# Fitting a minibinder to the acidic and aromatic face of a DUF3805 protein

How can a small protein cover nonpolar side chains when charged groups, which are costly to pull out of water, lie among them? That is the problem posed by this site on a DUF3805 domain-containing protein from a Cellvibrionales bacterium, where strands and a neighboring helix mix aromatic rings with carboxylates.

Target sequence, possibly one domain of the protein: MSMVQTEWWCLELPDEWSAEMEDDCVTISDCDGVSEIDITVVRKEGGDVDESDLKQFAEDLIADGLQGEAVSAGMASGLLFAYDDDDGAWREWYLGCHSLLIYITYNTEAEHKGLDDAMVDDIISTLVVLEESDLDSDLDSDLESDLESDENSDDE

Starting minibinder, 66 residues: RRFLAALFRYFREEAATMKTRREARELFHALLIVLFNKWNPPSEAKAREIFEEALELFRRRRRRRR

In silico complex, binder last:
């Protein structure tokens, strides 16, 4: 088991899975590269993520006739969509926790369909939203903003 | 609302030209990356600019063969 941590969330991975982190998205794959989980977050200003927000983000799936299942992962809750296409099997989570929207996709090859589902459920169940890390270093630097002498006009 | 509706309409129009679901989902992830901290509705006019930024990020990420 290893831990994957971002500024906004963390989760635990079995040893057979690895994570690649780029600025704002985490890609998690098994050692054979057959199954892939991608996690992206969005922060809402001015309020908490609610069900209408989640449905708006998922509107293309709803328009395709898919029905979301109400799910939770720790403090986060929202909608899970599962579907198949010619290329394989897909799951998409649209989760909210306070002002954070968490978007997760899982896909796997058609011949592997269903084989990793329980393990993926276990991985997602370890998801924890990090309230303290909702603030990044830029927000902490606001405490020193009087040194910038900012003007409301033509900023550089 | 109107900003997100316009943004997701641009996404849907672009996704309709794509050959695979994977490409469309990769674009959507790129869109959300760019949307981070910008959910507060800039004007609806800003939706096109944000979508074009997402397209640029999507193309960069595809070039890296993710």
């Amino acid at each position: 088991m290893s831990m994957v941590q971002t500024e906004w969330w963390c989760l635990e991975l079995p040893d057979e899975w690895s994570a690649e982190m780029e600025d704002d998205c985490v890609t998690i794959s098994d050692c054979d590269g057959v199954s892939e989980i991608d996690i992206t977050v969005v922060r809402k200003e001015g309020g908490d993520v609610d069900e209408s927000d989640l449905k708006q983000f998922a509107e293309d799936l709803i328009a395709d006739g898919l029905q979301g299942e109400a799910v939770s992962a720790g403090m986060a809750s929202g909608l899970l969509f599962a579907y198949d296409d010619d290329d394989g099997a897909w799951r998409e989570w649209y989760l909210g926790c306070h002002s954070l929207l968490i978007y997760i996709t899982y896909n796997t090859e058609a011949e592997h369909k269903g084989l990793d589902d329980a393990m993926v459920d276990d991985i997602i169940s370890t998801l924890v939203v990090l309230e303290e890390s909702d603030l990044d270093s830029d927000l902490d630097s606001d405490l020193e903003s009087d040194l910038e002498s900012d003007e409301n006009s033509d900023d550089e | 609302r109107r900003f997100l509706a316009a943004l997701f309409r641009y996404f849907r129009e672009e996704a309709a030209t794509m050959k695979t679901r994977r490409e469309a989902r990769e674009l959507f992830h790129a869109l959300l990356i760019v949307l981070f901290n910008k959910w507060n509705p800039p004007s609806e006019a800003k939706a096109r600019e944000i979508f074009e930024e997402a397209l640029e990020l999507f193309r960069r990420r595809r070039r890296r063969r993710r």

All structures and binding changes here come from a model that evaluates predicted interfaces, and none is measured. Each candidate adds script-chosen mutations to the template, the best design so far, and is compared with it.

## The binder's second helix and its neighbors

What happens with R22H, L35S and N37Q? The binder's Arg22 forms a salt bridge with target Glu36, rests on Trp90 and hydrogen-bonds to Asn107. Binder Leu35 touches target Val42 and Phe57, while binder Asn37 hydrogen-bonds to target Arg43.

Result: Computed binding goes down sharply. His22 keeps only the Trp90 contact, and neither Ser35 nor Gln37 finds a steady partner. Lost charge pairing and lost nonpolar cover may both contribute.

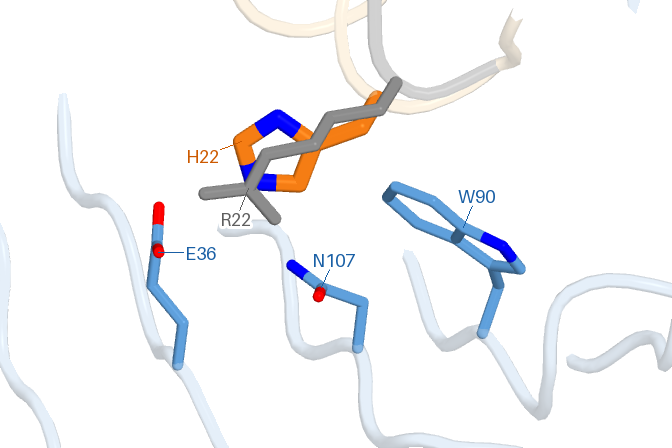
R22H beside target Glu36, Trp90 and Asn107, with the old side chain in gray, the new one in orange and target residues in blue. These views use one predicted model apiece and draw its polar contacts as dashes; the text goes by what most predictions agree on, which may be fewer bonds.

How do F8I, R25I and H29Y fare? Binder Phe8 lies against target Gln56, Phe57 and Glu59. Binder Arg25 pairs with target Asp60 and Glu92, and binder His29 hydrogen-bonds to target Thr40 and Thr105.

Result: The calculation strongly disfavors this candidate. It yields no reliable binding arrangement, so contacts cannot show which mutation is responsible.

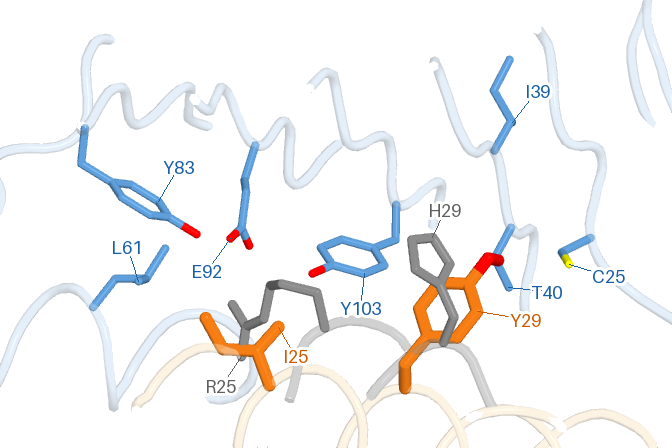
H29Y and R25I, with target residues including Thr40, Glu92 and Tyr103.

What about R22D, N37Q and R66N? Binder Arg22 and Asn37 engage target Glu36 and Arg43, respectively, while binder Arg66 has no stable contact.

Result: Predicted binding is much weaker. Asp22 only grazes target Trp90, Gln37 and Asn66 are unengaged, and binder Arg25 loses its bridge to target Asp60. A carboxylate near Glu36 is plausibly repelled, though this candidate shares N37Q with the first, leaving the cause uncertain.

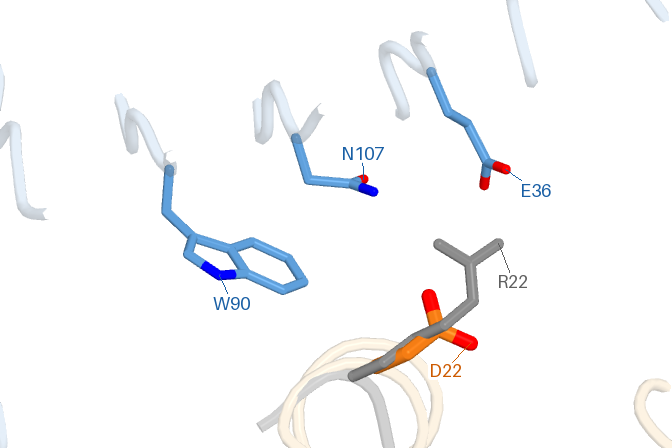
R22D with target Glu36, Trp90 and Asn107.

## Around the target's Phe57 and Arg43

Do L4T and A5V matter? In the binder's first helix, Leu4 touches target Gln56 and Phe57, and Ala5 just reaches Gln56.

Result: Computed binding is about the same, and the starting design remains the template. Thr4 keeps Gln56 but loses Phe57, while Val5 stays at the fringe. This edge seems tolerant of modest changes.

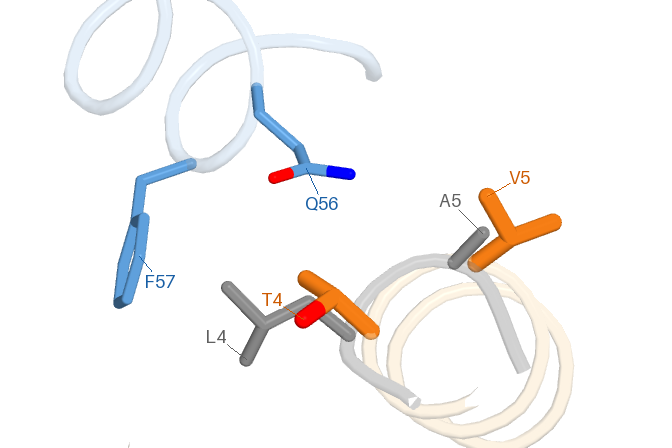
L4T and A5V with target Gln56 and Phe57.

What does F28I do alone? The binder's Phe28 sits against target Phe57 and Tyr103.

Result: The candidate ranks lower. Ile28 retains Tyr103 but loses Phe57, and contacts shift elsewhere. A shorter, branched side chain probably spans this space less well.

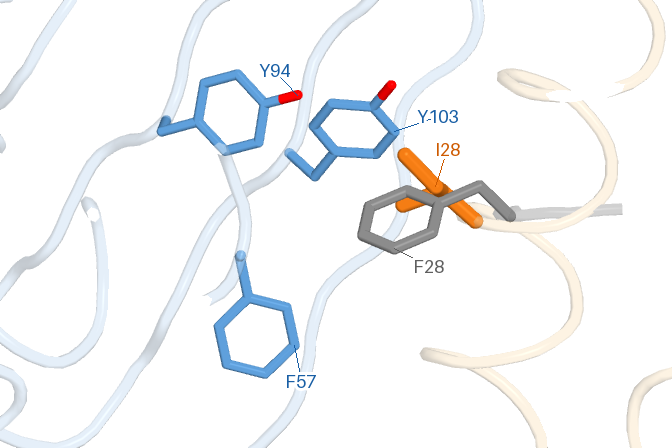
F28I with target Phe57, Tyr94 and Tyr103.

What follows from N37D? Asn37, in the loop after the binder's second helix, hydrogen-bonds to target Arg43.

Result: Predicted binding is stronger, and N37D enters the template. Asp37 only brushes target Arg43 and Glu45, while binder Leu57 and Arg61 gain contact with target Asp23. Attraction between the new carboxylate and Arg43 may help, but the local contacts do not clearly explain the gain.

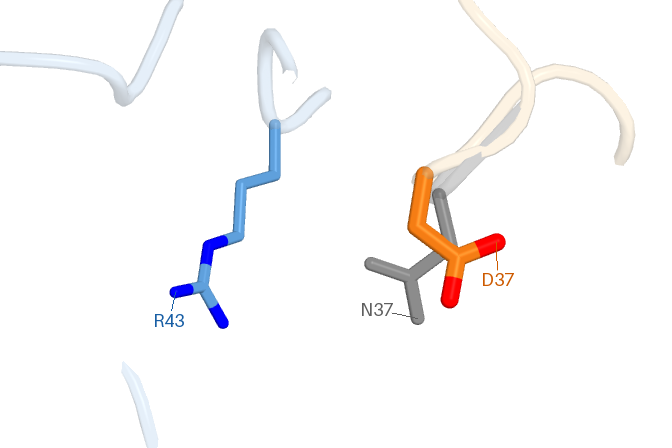
N37D with target Arg43.

How do F28K and L32F work together? Binder Phe28 and Leu32 both lie by target Phe57 and Tyr103, and Leu32 also meets target Val42.

Result: The calculation has no clear preference, so neither mutation is kept. Lys28 pairs with target Asp60 and hydrogen-bonds to Tyr94 and the Phe57 backbone, while Phe32 keeps the leucine's partners. The cost of taking lysine out of water may offset its new bonds.

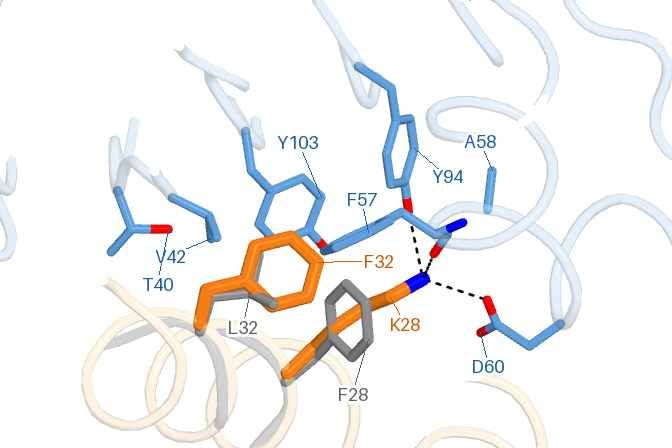
L32F and F28K among target Val42, Phe57, Asp60, Tyr94 and Tyr103.

What if L32F comes with R1S and F3Y? Binder Leu32 touches target Val42, Phe57 and Tyr103. Binder Arg1 bonds to target Ser52, Asp53 and Gln56, whereas binder Phe3 has no steady partner.

Result: Computed binding goes up, and all three mutations join the template. Phe32 additionally reaches target Leu101, Ser1 hydrogen-bonds through its backbone to Gln56, and Tyr3 stays unengaged. Binder Phe28 trades target Phe57 for Tyr94. Fuller packing by the larger ring is a plausible reason, although its effect is not isolated.

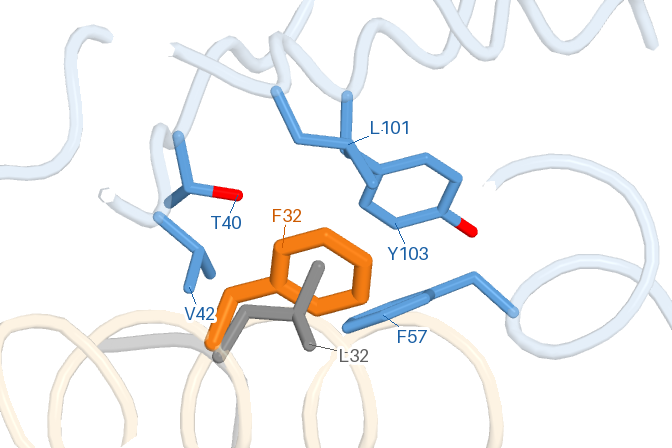
L32F with target Thr40, Val42, Phe57, Leu101 and Tyr103.

## The binder's aromatic loop and adjoining helix

What comes of I33Y and F36I? Binder Ile33 touches target Asp23, Cys25 and Thr40. Binder Phe36 nestles against target Trp8, Val41, Val42 and Arg43, sharing a backbone hydrogen bond with the last.

Result: This candidate ranks far lower. Tyr33 reaches target Asp23 and Asp24, but Ile36 keeps only Trp8. Branching close to the backbone may disturb the loop's fit, or the bulky tyrosine may displace it.

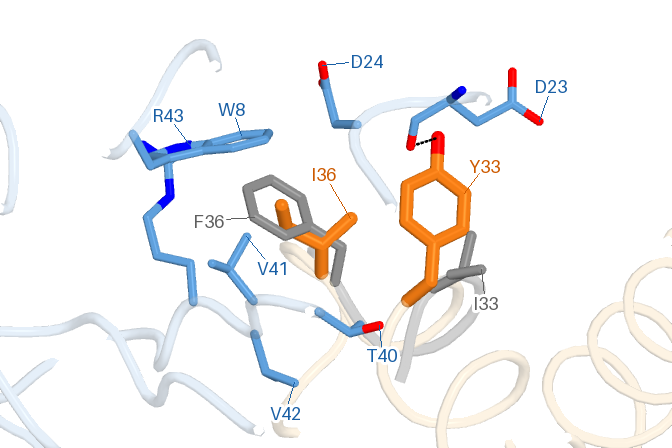
F36I and I33Y with target residues including Trp8, Asp23, Asp24 and Arg43.

What is the effect of R25H and W39N? Binder Arg25 bridges to target Asp60 and Glu92. Binder Trp39 covers a broad target patch that includes Val42, Val49, Phe57 and Leu101.

Result: The pair is expected to hurt binding greatly, and the model cannot place the binder with confidence. Losing either a long cation or a large nonpolar ring could account for this.

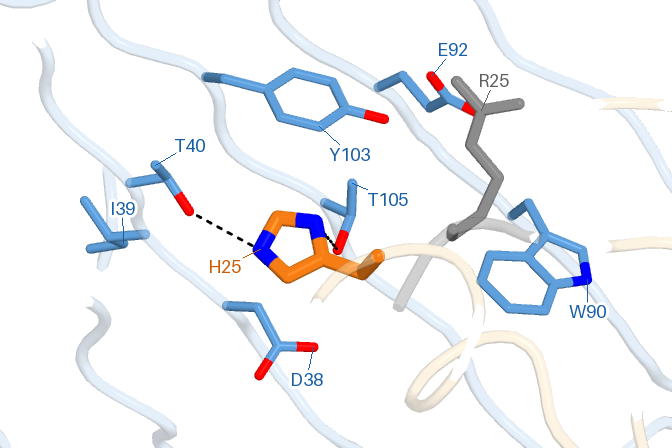
R25H with target residues including Trp90, Glu92 and Tyr103.

How does F36M compare? The binder's Phe36 ring lies between target Trp8 and the strand carrying Arg43.

Result: Predicted binding is essentially unchanged, and the template keeps Phe36. Met36 retains target Trp8, Val41 and the backbone bond to Arg43. A flexible nonpolar chain can apparently stand in for the ring.

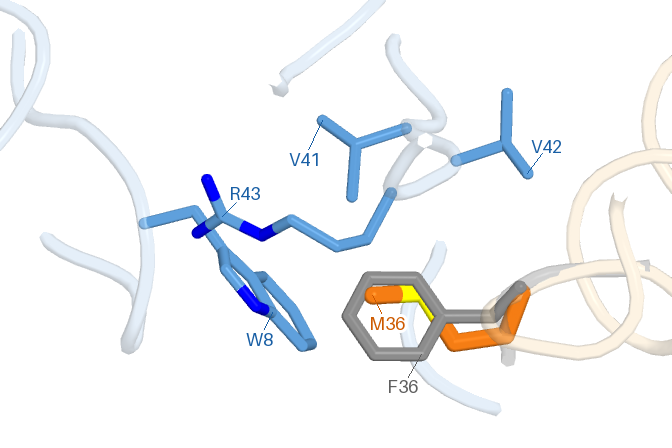
F36M with target Trp8, Val41, Val42 and Arg43.

## The binder's outer helices

What do D37E, K38L and R61Y change? Binder Asp37 lightly touches target Arg43 and Glu45, and binder Lys38 has no lasting contact. In the binder's third helix, Arg61 pairs with target Asp23 and hydrogen-bonds to the Glu22 backbone.

Result: Computed binding goes down steeply. None of the new residues holds the target, and the distant binder Leu4 loses target Gln56 and Phe57. This suggests a wider shift that cannot be assigned to one mutation.

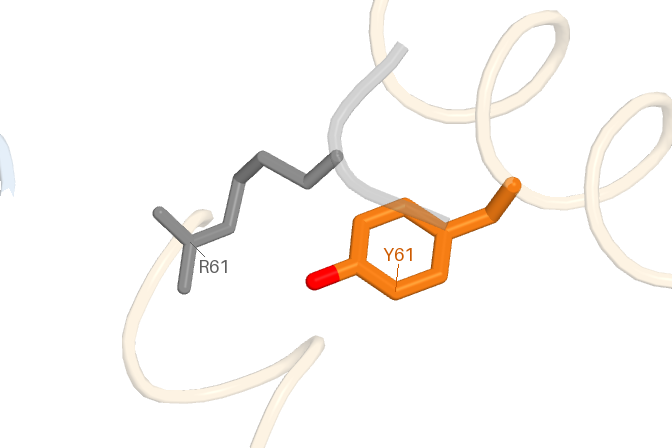
R61Y, with the old binder laid onto the new pose and no target residue near enough to draw.

Does R64A make a difference? The binder's Arg64 forms salt bridges with target Glu22 and Asp23.

Result: The candidate ranks about level with the template and is not adopted. Ala64 loses these contacts, so the bridges probably add little, as is common where water competes for the charges.

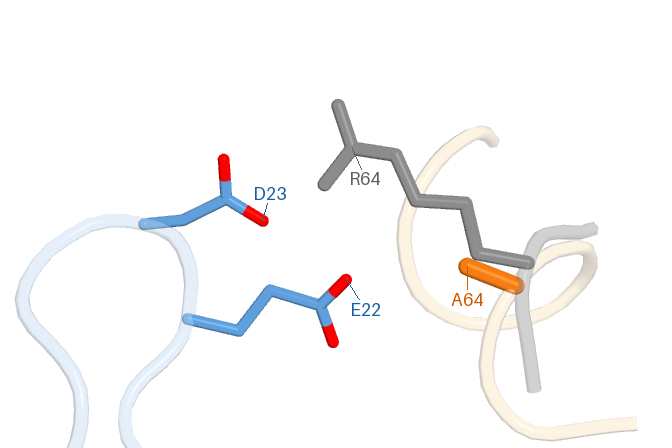
R64A with target Glu22 and Asp23.

And S1Y with R12V? Binder Ser1 hydrogen-bonds through its backbone to target Gln56, while binder Arg12 pairs with target Glu59 and touches Asp60.

Result: These mutations are heavily disfavored by the calculation. Tyr1 skims target Lys44, Asp53 and Gln56, and Val12 hardly reaches Asp60. Removing a cation beside the target's acidic helix may be costly, though the tyrosine could also contribute.

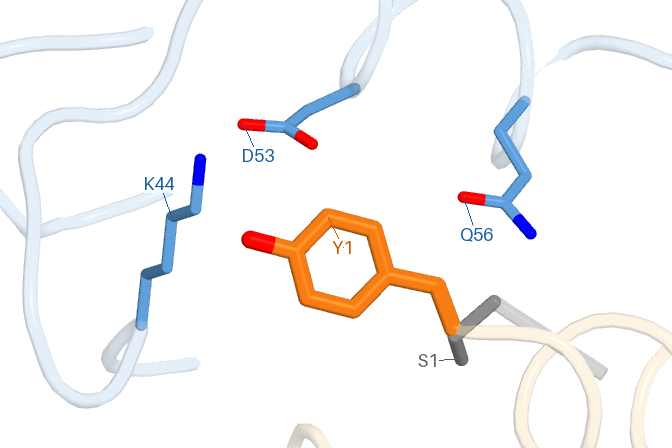
S1Y with target Lys44, Asp53 and Gln56.

## Polar contacts along the second helix

What happens when F28K is paired with I33T? Binder Phe28 now rests against target Tyr94 and Tyr103, and binder Ile33 against target Asp23, Cys25 and Thr40.

Result: The pair is expected to help binding, and both mutations enter the template. Lys28 keeps the tyrosine contacts, pairs with target Asp60 and hydrogen-bonds to Tyr94 and the Phe57 backbone. Thr33 only grazes the isoleucine's partners. Lysine plausibly suits this spot by laying its carbon chain against rings while its charged tip finds polar partners. Yet it made the same bonds earlier with no net gain, so Thr33 or the changed template may matter.

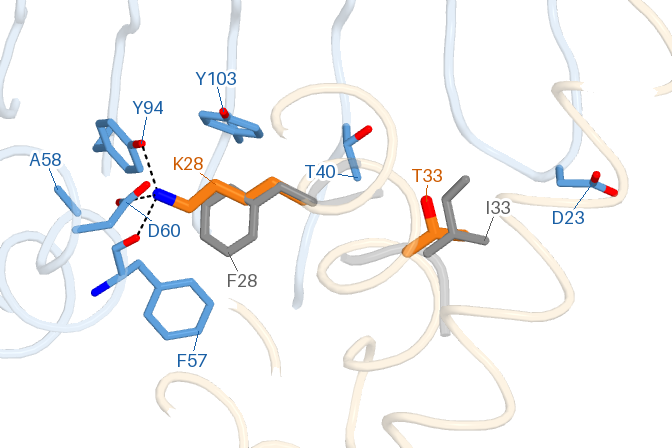
F28K and I33T with target residues including Asp23, Thr40, Phe57, Asp60 and Tyr94.

Where do R21K and R61F lead? Binder Arg21 lies against target Tyr83 and Trp90 and pairs with Asp85. Binder Arg61 hydrogen-bonds to the target backbone at Glu22 and Asp23.

Result: Computed binding holds roughly steady, and the template stands. Lys21 keeps the aromatic contacts without the salt bridge, and Phe61 is disengaged. The lost bonds seem dispensable, or are offset by contacts gained elsewhere.

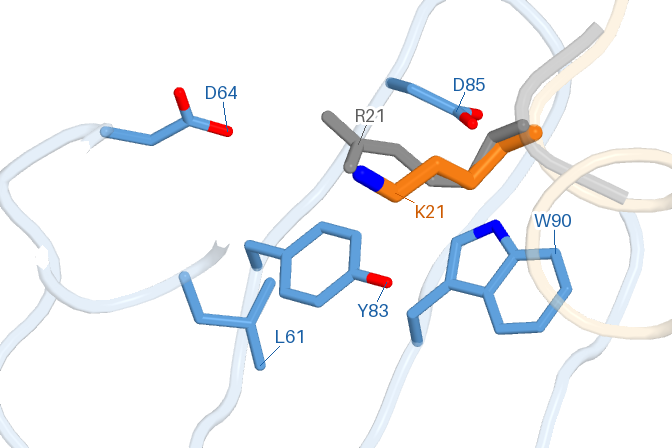
R21K with target Leu61, Asp64, Tyr83, Asp85 and Trp90.

What about R22K, E26R and K38Q? Binder Arg22 engages target Glu36, Trp90 and Asn107. Binder Glu26 has no steady partner, and binder Lys38 just reaches target Glu45.

Result: Predicted binding hardly moves, so the mutations are not carried forward. Lys22 keeps Glu36 and Trp90, Arg26 also pairs with Glu36, and Gln38 is unengaged. Set beside the histidine and aspartate candidates, this suggests that positive charge at binder position 22 matters more than arginine itself.

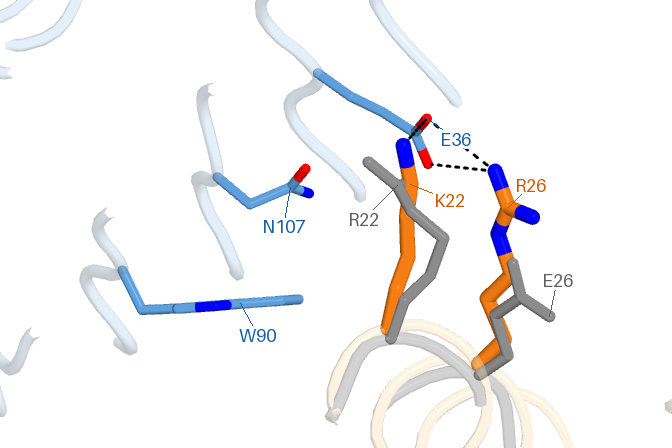
R22K and E26R with target Glu36, Trp90 and Asn107.

## The whole interface

The best design carries R1S, F3Y, F28K, L32F, I33T and N37D. Its interface is confidently modelled, and its predicted binding is much stronger than that of the starting design.

Final sequence: SRYLAALFRYFREEAATMKTRREARELKHALFTVLFDKWNPPSEAKAREIFEEALELFRRRRRRRR

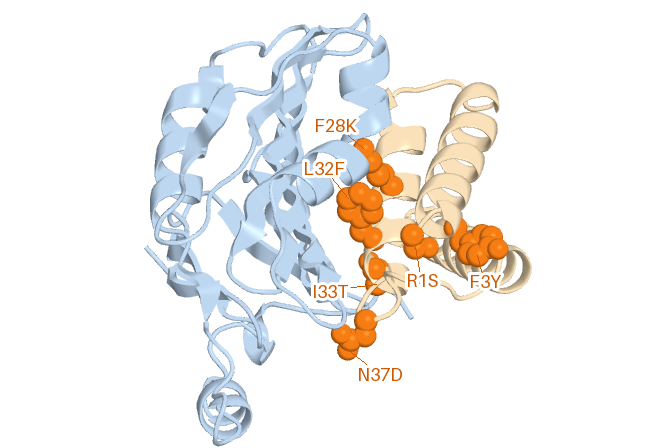
The final complex, with the target in pale blue, the binder in pale orange and side chains that differ from the start as orange spheres.

What does this target want from a binder? The predictions favor a nonpolar center, with binder Phe32 and Trp39 covering target Val42 and Phe57, and phenylalanine or methionine at binder position 36 beside target Trp8. Aspartate is preferred to asparagine at binder position 37, near target Arg43, the only gain traced to a single mutation.

Around that center, the calculation favors long cations that can lie against rings and reach carboxylates: arginine or lysine at binder position 22 for target Glu36, binder Arg25 for target Asp60 and Glu92, and binder Lys28, alongside Thr33, for target Asp60 and Tyr94. The best design also keeps binder Arg12 by target Glu59 and binder His29 by target Thr40 and Thr105. The salt bridges of binder Arg21 and Arg64 appear less important.

The predictions argue against isoleucine at binder position 28. They also disfavor combinations that remove the positive charge at binder positions 12, 22 or 25, or put isoleucine at 36 or asparagine at 39, although the individual cost of each of these remains uncertain.